# Minibinder design against GrpE

The target is the protein GrpE from Lewinellaceae.

Target sequence: MAKKNSNEPIVDDELLEQSGAEPEENTVADPVEEELIEQQEQGEPENESAFTQKIADLEDRNLRLRAEFENFKRRSNREKLDLIETAGKKTMLALLPVLDDFDRAKQQALSDEGTAKVWESGIGLIVKKLLTSLEAQGLRPMDSTGKDFDADFHEAVTEIPNPEMSGKVVDTIERGYTLNGKIIRHAKVVVGK

Starting binder sequence: MSESEEENERYREFLKMLKEKIDRLYQLVKEMFKNGDLSEEEFKVYMKVTAELRKKLKKLEKQ

Predicted structure:
Amino acid sequence: MAKKNSNEPIVDDELLEQSGAEPEENTVADPVEEELIEQQEQGEPENESAFTQKIADLEDRNLRLRAEFENFKRRSNREKLDLIETAGKKTMLALLPVLDDFDRAKQQALSDEGTAKVWESGIGLIVKKLLTSLEAQGLRPMDSTGKDFDADFHEAVTEIPNPEMSGKVVDTIERGYTLNGKIIRHAKVVVGK
Amino acid sequence: MSESEEENERYREFLKMLKEKIDRLYQLVKEMFKNGDLSEEEFKVYMKVTAELRKKLKKLEKQ
Repeated sequence: MAKKNSNEPIVDDELLEQSGAEPEENTVADPVEEELIEQQEQGEPENESAFTQKIADLEDRNLRLRAEFENFKRRSNREKLDLIETAGKKTMLALLPVLDDFDRAKQQALSDEGTAKVWESGIGLIVKKLLTSLEAQGLRPMDSTGKDFDADFHEAVTEIPNPEMSGKVVDTIERGYTLNGKIIRHAKVVVGK
Repeated sequence: MSESEEENERYREFLKMLKEKIDRLYQLVKEMFKNGDLSEEEFKVYMKVTAELRKKLKKLEKQ
């Protein structure tokens, strides 16, 4: 018989139910001890019956505590993952107005030849470094203009007559962002109708 | 005012506006670090970007 005829594991370590509390050594009922216990079966005092009930009660409590501990571990790990996923959300939300400032500065710069050169030859590249650094932390800007309107990603601020762009985002007023795949700000957009 | 003077004035106003945005970024990064919202590594990266922006702007203002 395999050493663990009743073990395992796939329940795995539950064979003790799977049996498996790894500290089985201290619970051995050797065959000799079992035989001795059988010899005294009929004269058992009430104190032994009380001990047997207490042992069963403690074993039941132990099993429940183990289950509660495993549930706590699973819940704790999920909470830890949630904290990691939302880590930096406060920081990113605080940075979004600054990114909006640079979006506006870029639009203003590109409307004039003199300032466009300032942006394209230097300042814009450094702002892109900032954005690249934030993207490494999981921030992602939405590219909304020209796409189909999608209420999951966009908030329509207004609609304008534009048959070519009916149901599409004509312009983006405020860029939306995701952090680690979760939307932290919907894009505010103008929709064609 | 001539068109050349108007273009130079718009250019200077743009640089002034840009300086304000860069200063806002700088103050925000300092505040986030003071509040414990940034790691030392994040702070160094964002401050380096801010310093590069300020250096570039100062160069443009001298032209």

Every structure and outcome here is computed by a structure prediction model, and no binding was measured.

## Design 1

The binder's Leu53, in its second helix, rests against the target's Ile123 and Ile126. Is isoleucine in place of Leu53 likely to harm binding?

Prediction: Yes, severely. No reliable complex emerges, so the starting design remains the incumbent, the best so far. Isoleucine branches closer to the backbone, which may spoil the fit.

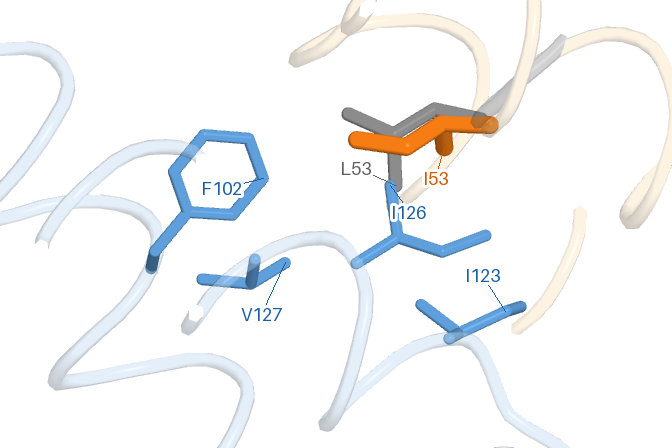
Isoleucine in place of Leu53 near target Ile123 and Ile126, with the old side chain gray, the new one orange and target residues blue. Here and below, any dashes link polar atoms that lie close in one sampled model; the description keeps to bonds found in a majority of the models.

## Design 2

Leu38, in a binder loop, only grazes the target's Thr91. With arginine in its place, is binding predicted to drop?

Prediction: Yes, it drops, and the incumbent stays. Arginine merely brushes target Gly88, Thr91, Met92 and Gln137, while binder Tyr46 loses target Leu130. The charge probably finds no useful partner.

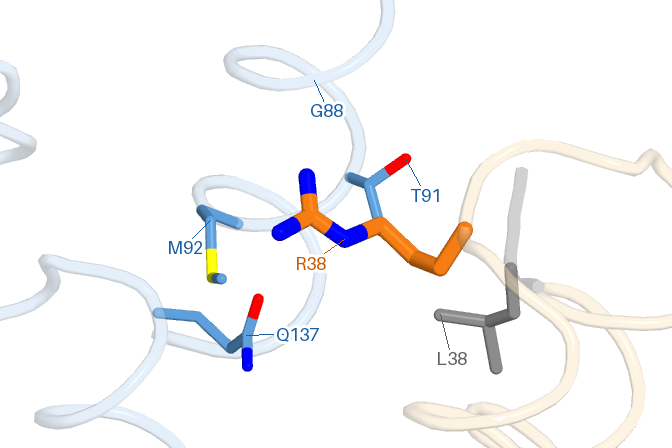
Arginine in place of Leu38, with target Gly88, Thr91, Met92 and Gln137.

## Design 3

Val49, in the binder's second helix, touches the target's Leu130. Is glycine in its place favourable or unfavourable?

Prediction: Strongly unfavourable. The model cannot place the binder convincingly, and the incumbent stands. Glycine offers no side chain and may loosen the helix.

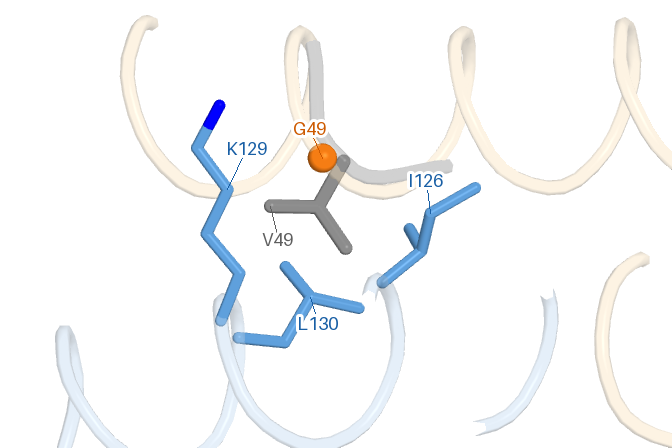
Glycine in place of Val49, with target Ile126, Lys129 and Leu130.

## Design 4

Glu52, in the binder's second helix, lies against target Ile126 and forms a salt bridge with target Lys129. Could you say whether tryptophan in its place is favourable?

Prediction: No, it is highly unfavourable. No dependable arrangement appears, and the incumbent is kept. The rigid double ring may be too bulky here.

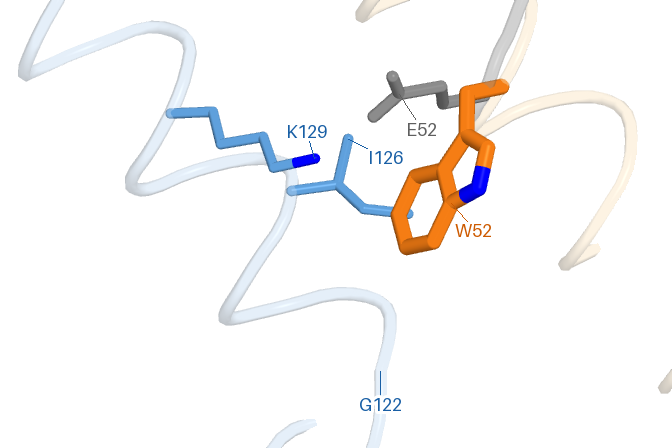
Tryptophan in place of Glu52, laid onto the earlier design's pose, with target Gly122, Ile126 and Lys129.

## Design 5

Phe14, in the binder's first helix, nestles among target Gln108, Ala109, Thr115 and Val118. Does isoleucine in its place improve binding, or is it a liability?

Prediction: It is a major liability, so the incumbent holds. Isoleucine misses target Gln108, and binder Leu60 loses target Val118. A smaller side chain probably underfills this patch.

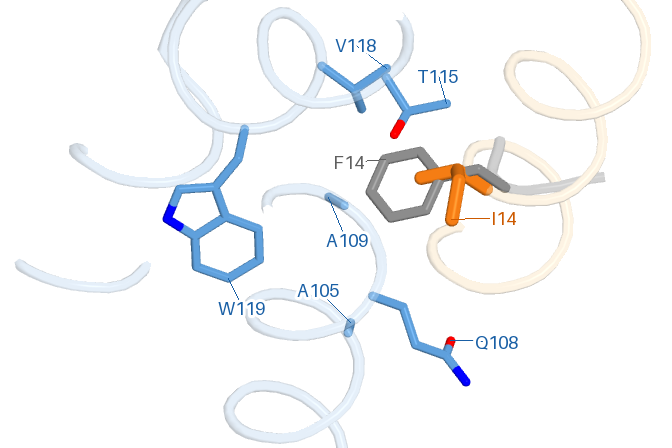
Isoleucine in place of Phe14, with target Gln108, Ala109, Thr115 and Val118.

## Design 6

Binder Glu52 meets target Ile126 and pairs with target Lys129. With glutamine in its place, does binding go up, go down or stay flat?

Prediction: Up, and this design becomes the incumbent. Glutamine keeps the Ile126 contact without the salt bridge. Binder Leu15 reaches target Val118, and binder Lys56 hydrogen-bonds to the backbone of target Ser121. Given the tryptophan result, a slim polar shape may matter more than charge.

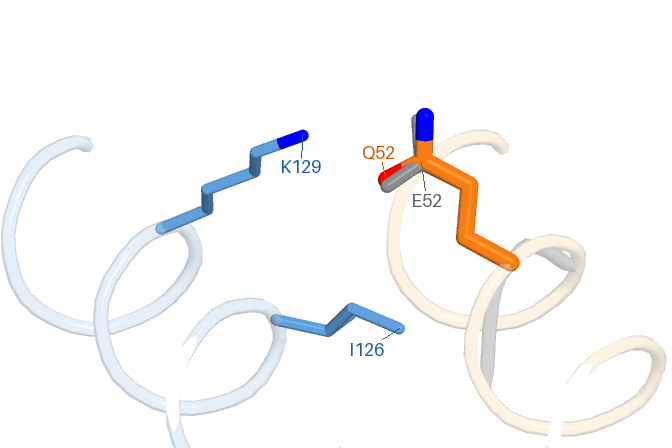
Glutamine in place of Glu52, with target Ile126 and Lys129.

## Design 7

The binder's Phe14 covers target Gln108, Ala109, Thr115 and Val118. Is leucine in its place likely to be harmful?

Prediction: Yes, very harmful, and the incumbent remains. Leucine retains those partners, but binder Leu18 loses target Ile123 and binder Leu25 loses target Leu130. The flat ring may help seat the whole helix.

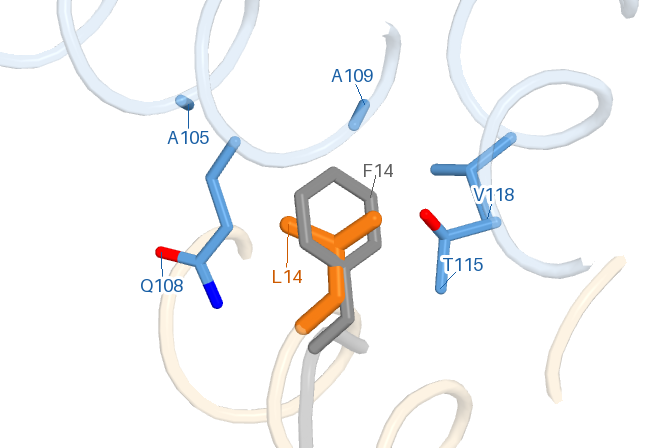
Leucine in place of Phe14, with target Gln108, Ala109, Thr115 and Val118.

## Design 8

Leu18, in the binder's first helix, leans on target Ile123. Assuming tryptophan's smaller aromatic relative, tyrosine, takes its place, is binding predicted to drop?

Prediction: Yes, steeply. No credible complex forms, and the incumbent stays. The ring and its hydroxyl probably crowd a nonpolar space.

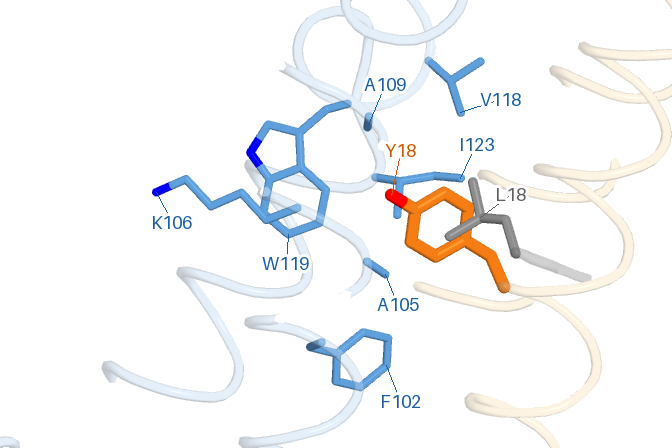
Tyrosine in place of Leu18, with target Phe102, Ala105, Trp119 and Ile123.

## Design 9

Binder Leu18 contacts target Ile123. Is phenylalanine in its place favourable or unfavourable?

Prediction: Very unfavourable, leaving the incumbent unchanged. The ring adds target Phe102 and Ala105, but binder Ile22 loses Phe102 and binder Leu53 loses Ile123. Even without a hydroxyl, it seems to displace its neighbours.

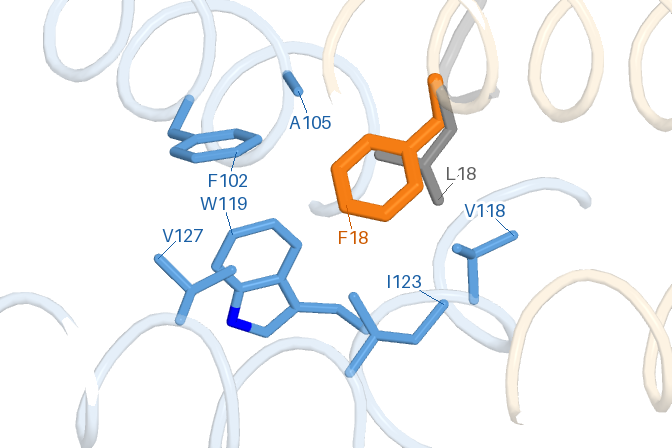
Phenylalanine in place of Leu18, with target Phe102, Ala105 and Ile123.

## Design 10

Binder Phe14 spans the target patch from Gln108 and Ala109 to Thr115 and Val118. Would threonine in its place be a favourable change?

Prediction: No, it is markedly unfavourable, and the incumbent stands. Threonine reaches only Thr115 and Val118. Like isoleucine and leucine, it apparently cannot supply the ring's broad surface.

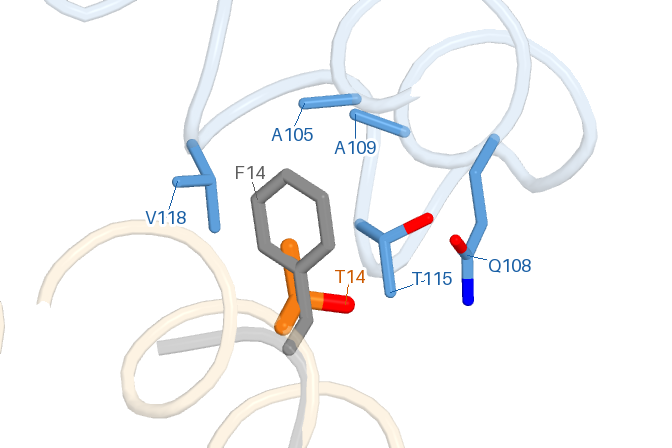
Threonine in place of Phe14, with target Gln108, Ala109, Thr115 and Val118.

## Design 11

Binder Val49 sits against target Leu130. Is histidine in its place an improvement or a liability?

Prediction: An improvement, making this the incumbent, with Gln52 carried along. Histidine keeps Leu130, adds target Lys129 and hydrogen-bonds to target Ser133. Combining packing with a polar bond may outweigh what is lost: binder Leu25 leaves Leu130, and binder Lys56 leaves target Ser121.

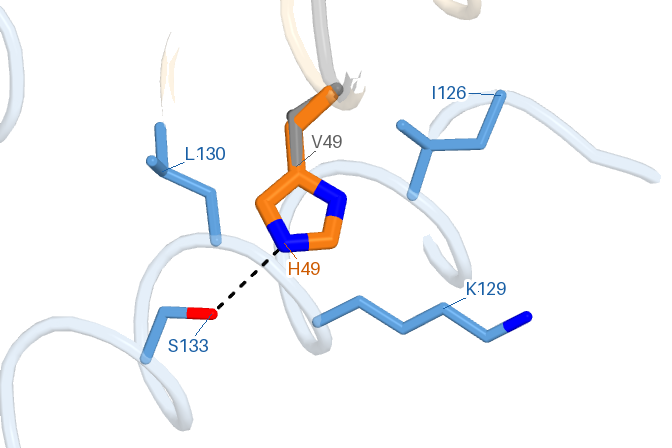
Histidine in place of Val49, with target Lys129, Leu130 and Ser133.

## Design 12

Leu28, in the binder's first helix, touches target Ala94 and Leu95. With threonine in its place, is binding up, down or flat?

Prediction: Roughly flat, so the incumbent is retained. Threonine contacts target Val98 instead. Other contacts may compensate, including binder Lys21 with target Phe102 and binder Leu25 with target Leu130.

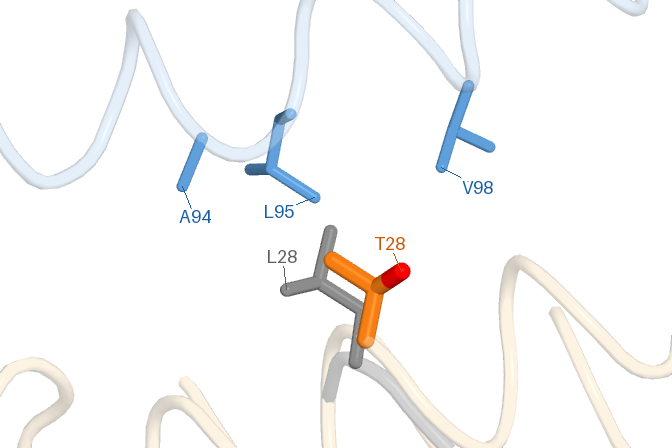
Threonine in place of Leu28, with target Ala94, Leu95 and Val98.

## Design 13

Binder Leu18 rests on target Ile123. Is alanine in its place likely to harm binding?

Prediction: Yes, greatly. The binder finds no reliable position, and the incumbent holds. Alanine probably leaves a cavity where the aromatic rings were too large.

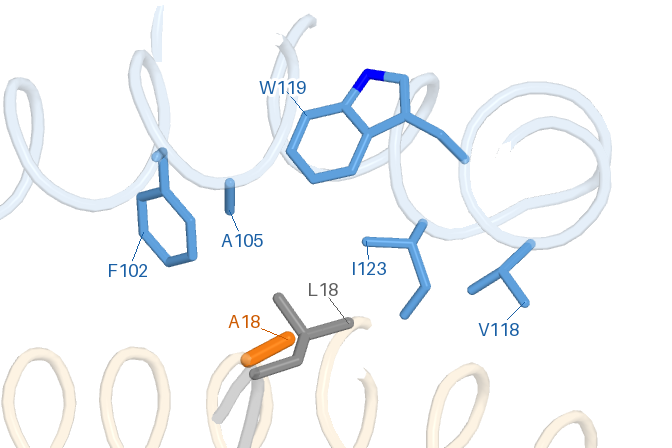
Alanine in place of Leu18, laid onto the earlier design's pose, with target Phe102, Trp119 and Ile123.

## Design 14

Arg10, in the binder's first helix, forms a salt bridge with Asp112 in a target loop. With alanine in its place, is binding predicted to drop?

Prediction: Yes, sharply, and the incumbent stays. Alanine makes no lasting target contact, although binder Lys56 regains target Ser121. The charge pair probably anchors this end of the helix.

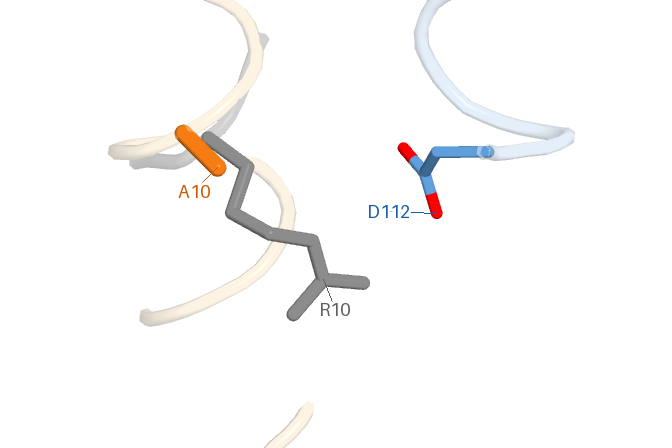
Alanine in place of Arg10, with target Asp112.

## Design 15

Binder His49 touches target Lys129 and Leu130 and hydrogen-bonds to target Ser133. Is leucine in its place favourable or unfavourable?

Prediction: Strongly unfavourable, so the incumbent keeps histidine. Leucine contacts target Ile126, Lys129 and Leu130 but cannot bond to Ser133. Extra nonpolar contact seems a poor substitute for that bond.

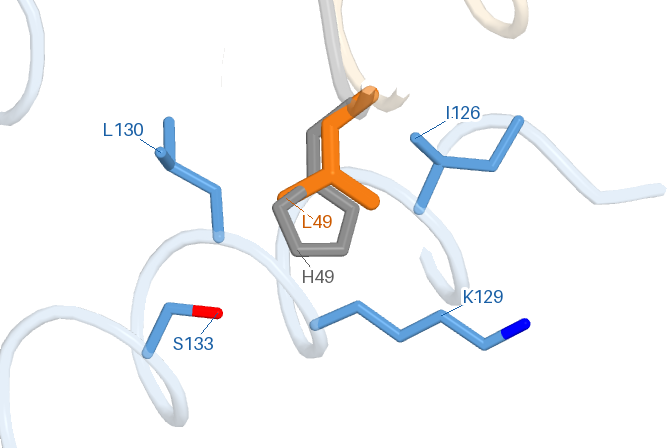
Leucine in place of His49, with target Ile126, Lys129, Leu130 and Ser133.

## Design 16

Lys21, in the binder's first helix, lies against target Asp101 and forms a salt bridge with it. Could you say whether isoleucine in its place is favourable?

Prediction: Yes, favourable, and this becomes the incumbent. Isoleucine touches target Asp101 and Phe102. Binder Phe14 gains target Ala105 and binder Met17 gains target Gln108, while binder Arg24 and Leu25 lose target Val98 and Phe102, respectively. Nonpolar packing may be worth more here because binder Arg24 still pairs with Asp101.

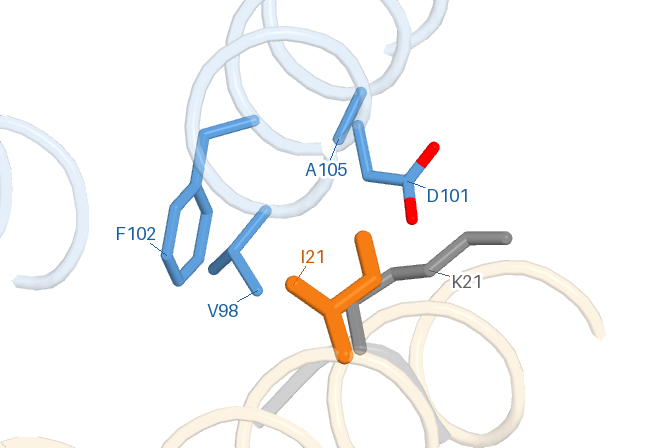
Isoleucine in place of Lys21, with target Asp101 and Phe102.

## Design 17

Ser2, in the loop at the binder's start, has no persistent target contact. Is asparagine in its place an improvement or a liability?

Prediction: Neither; it looks neutral, and the incumbent remains. Asparagine also stays clear of the target, which probably explains the result.

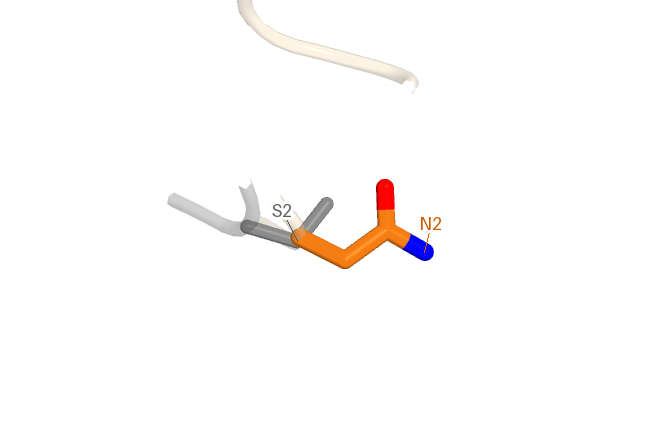
Asparagine in place of Ser2, with no target residue close enough to draw.

## What this target wants from a binder

The best design is Design 16, carrying glutamine in place of Glu52, histidine in place of Val49 and isoleucine in place of Lys21. It has a confidently modelled interface and is predicted to bind far better than the start.

Final binder sequence: MSESEEENERYREFLKMLKEIIDRLYQLVKEMFKNGDLSEEEFKVYMKHTAQLRKKLKKLEKQ

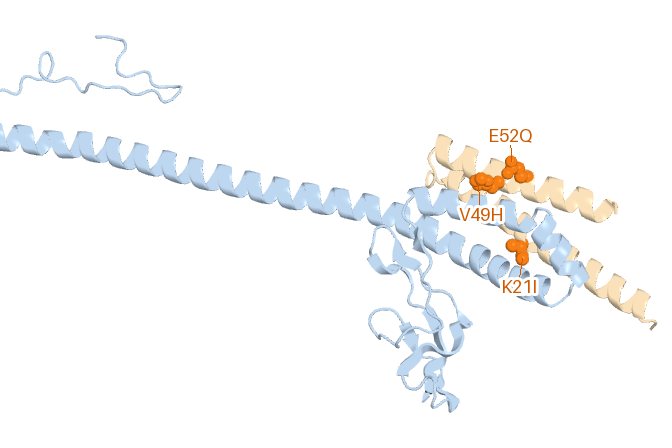
The final complex, with the target pale blue, the binder pale orange and the side chains that differ from the start as orange spheres.

The predictions favour a closely fitted nonpolar core. On the binder, that means phenylalanine at 14 against target Ala105, Ala109, Thr115 and Val118, leucines at 18 and 53 against target Ile123, and isoleucine at 21 against target Phe102.

Around that core, they favour binder Arg10 paired with target Asp112, binder His49 bonded to target Ser133, and a slim, neutral glutamine at binder position 52. The original salt bridges from binder positions 21 and 52 appear dispensable, and positions 2 and 28 tolerate the replacements tried.

On the binder, the predictions argue against smaller side chains at 14, aromatic rings or alanine at 18, isoleucine at 53, glycine or leucine at 49, tryptophan at 52, arginine at 38 and alanine at 10.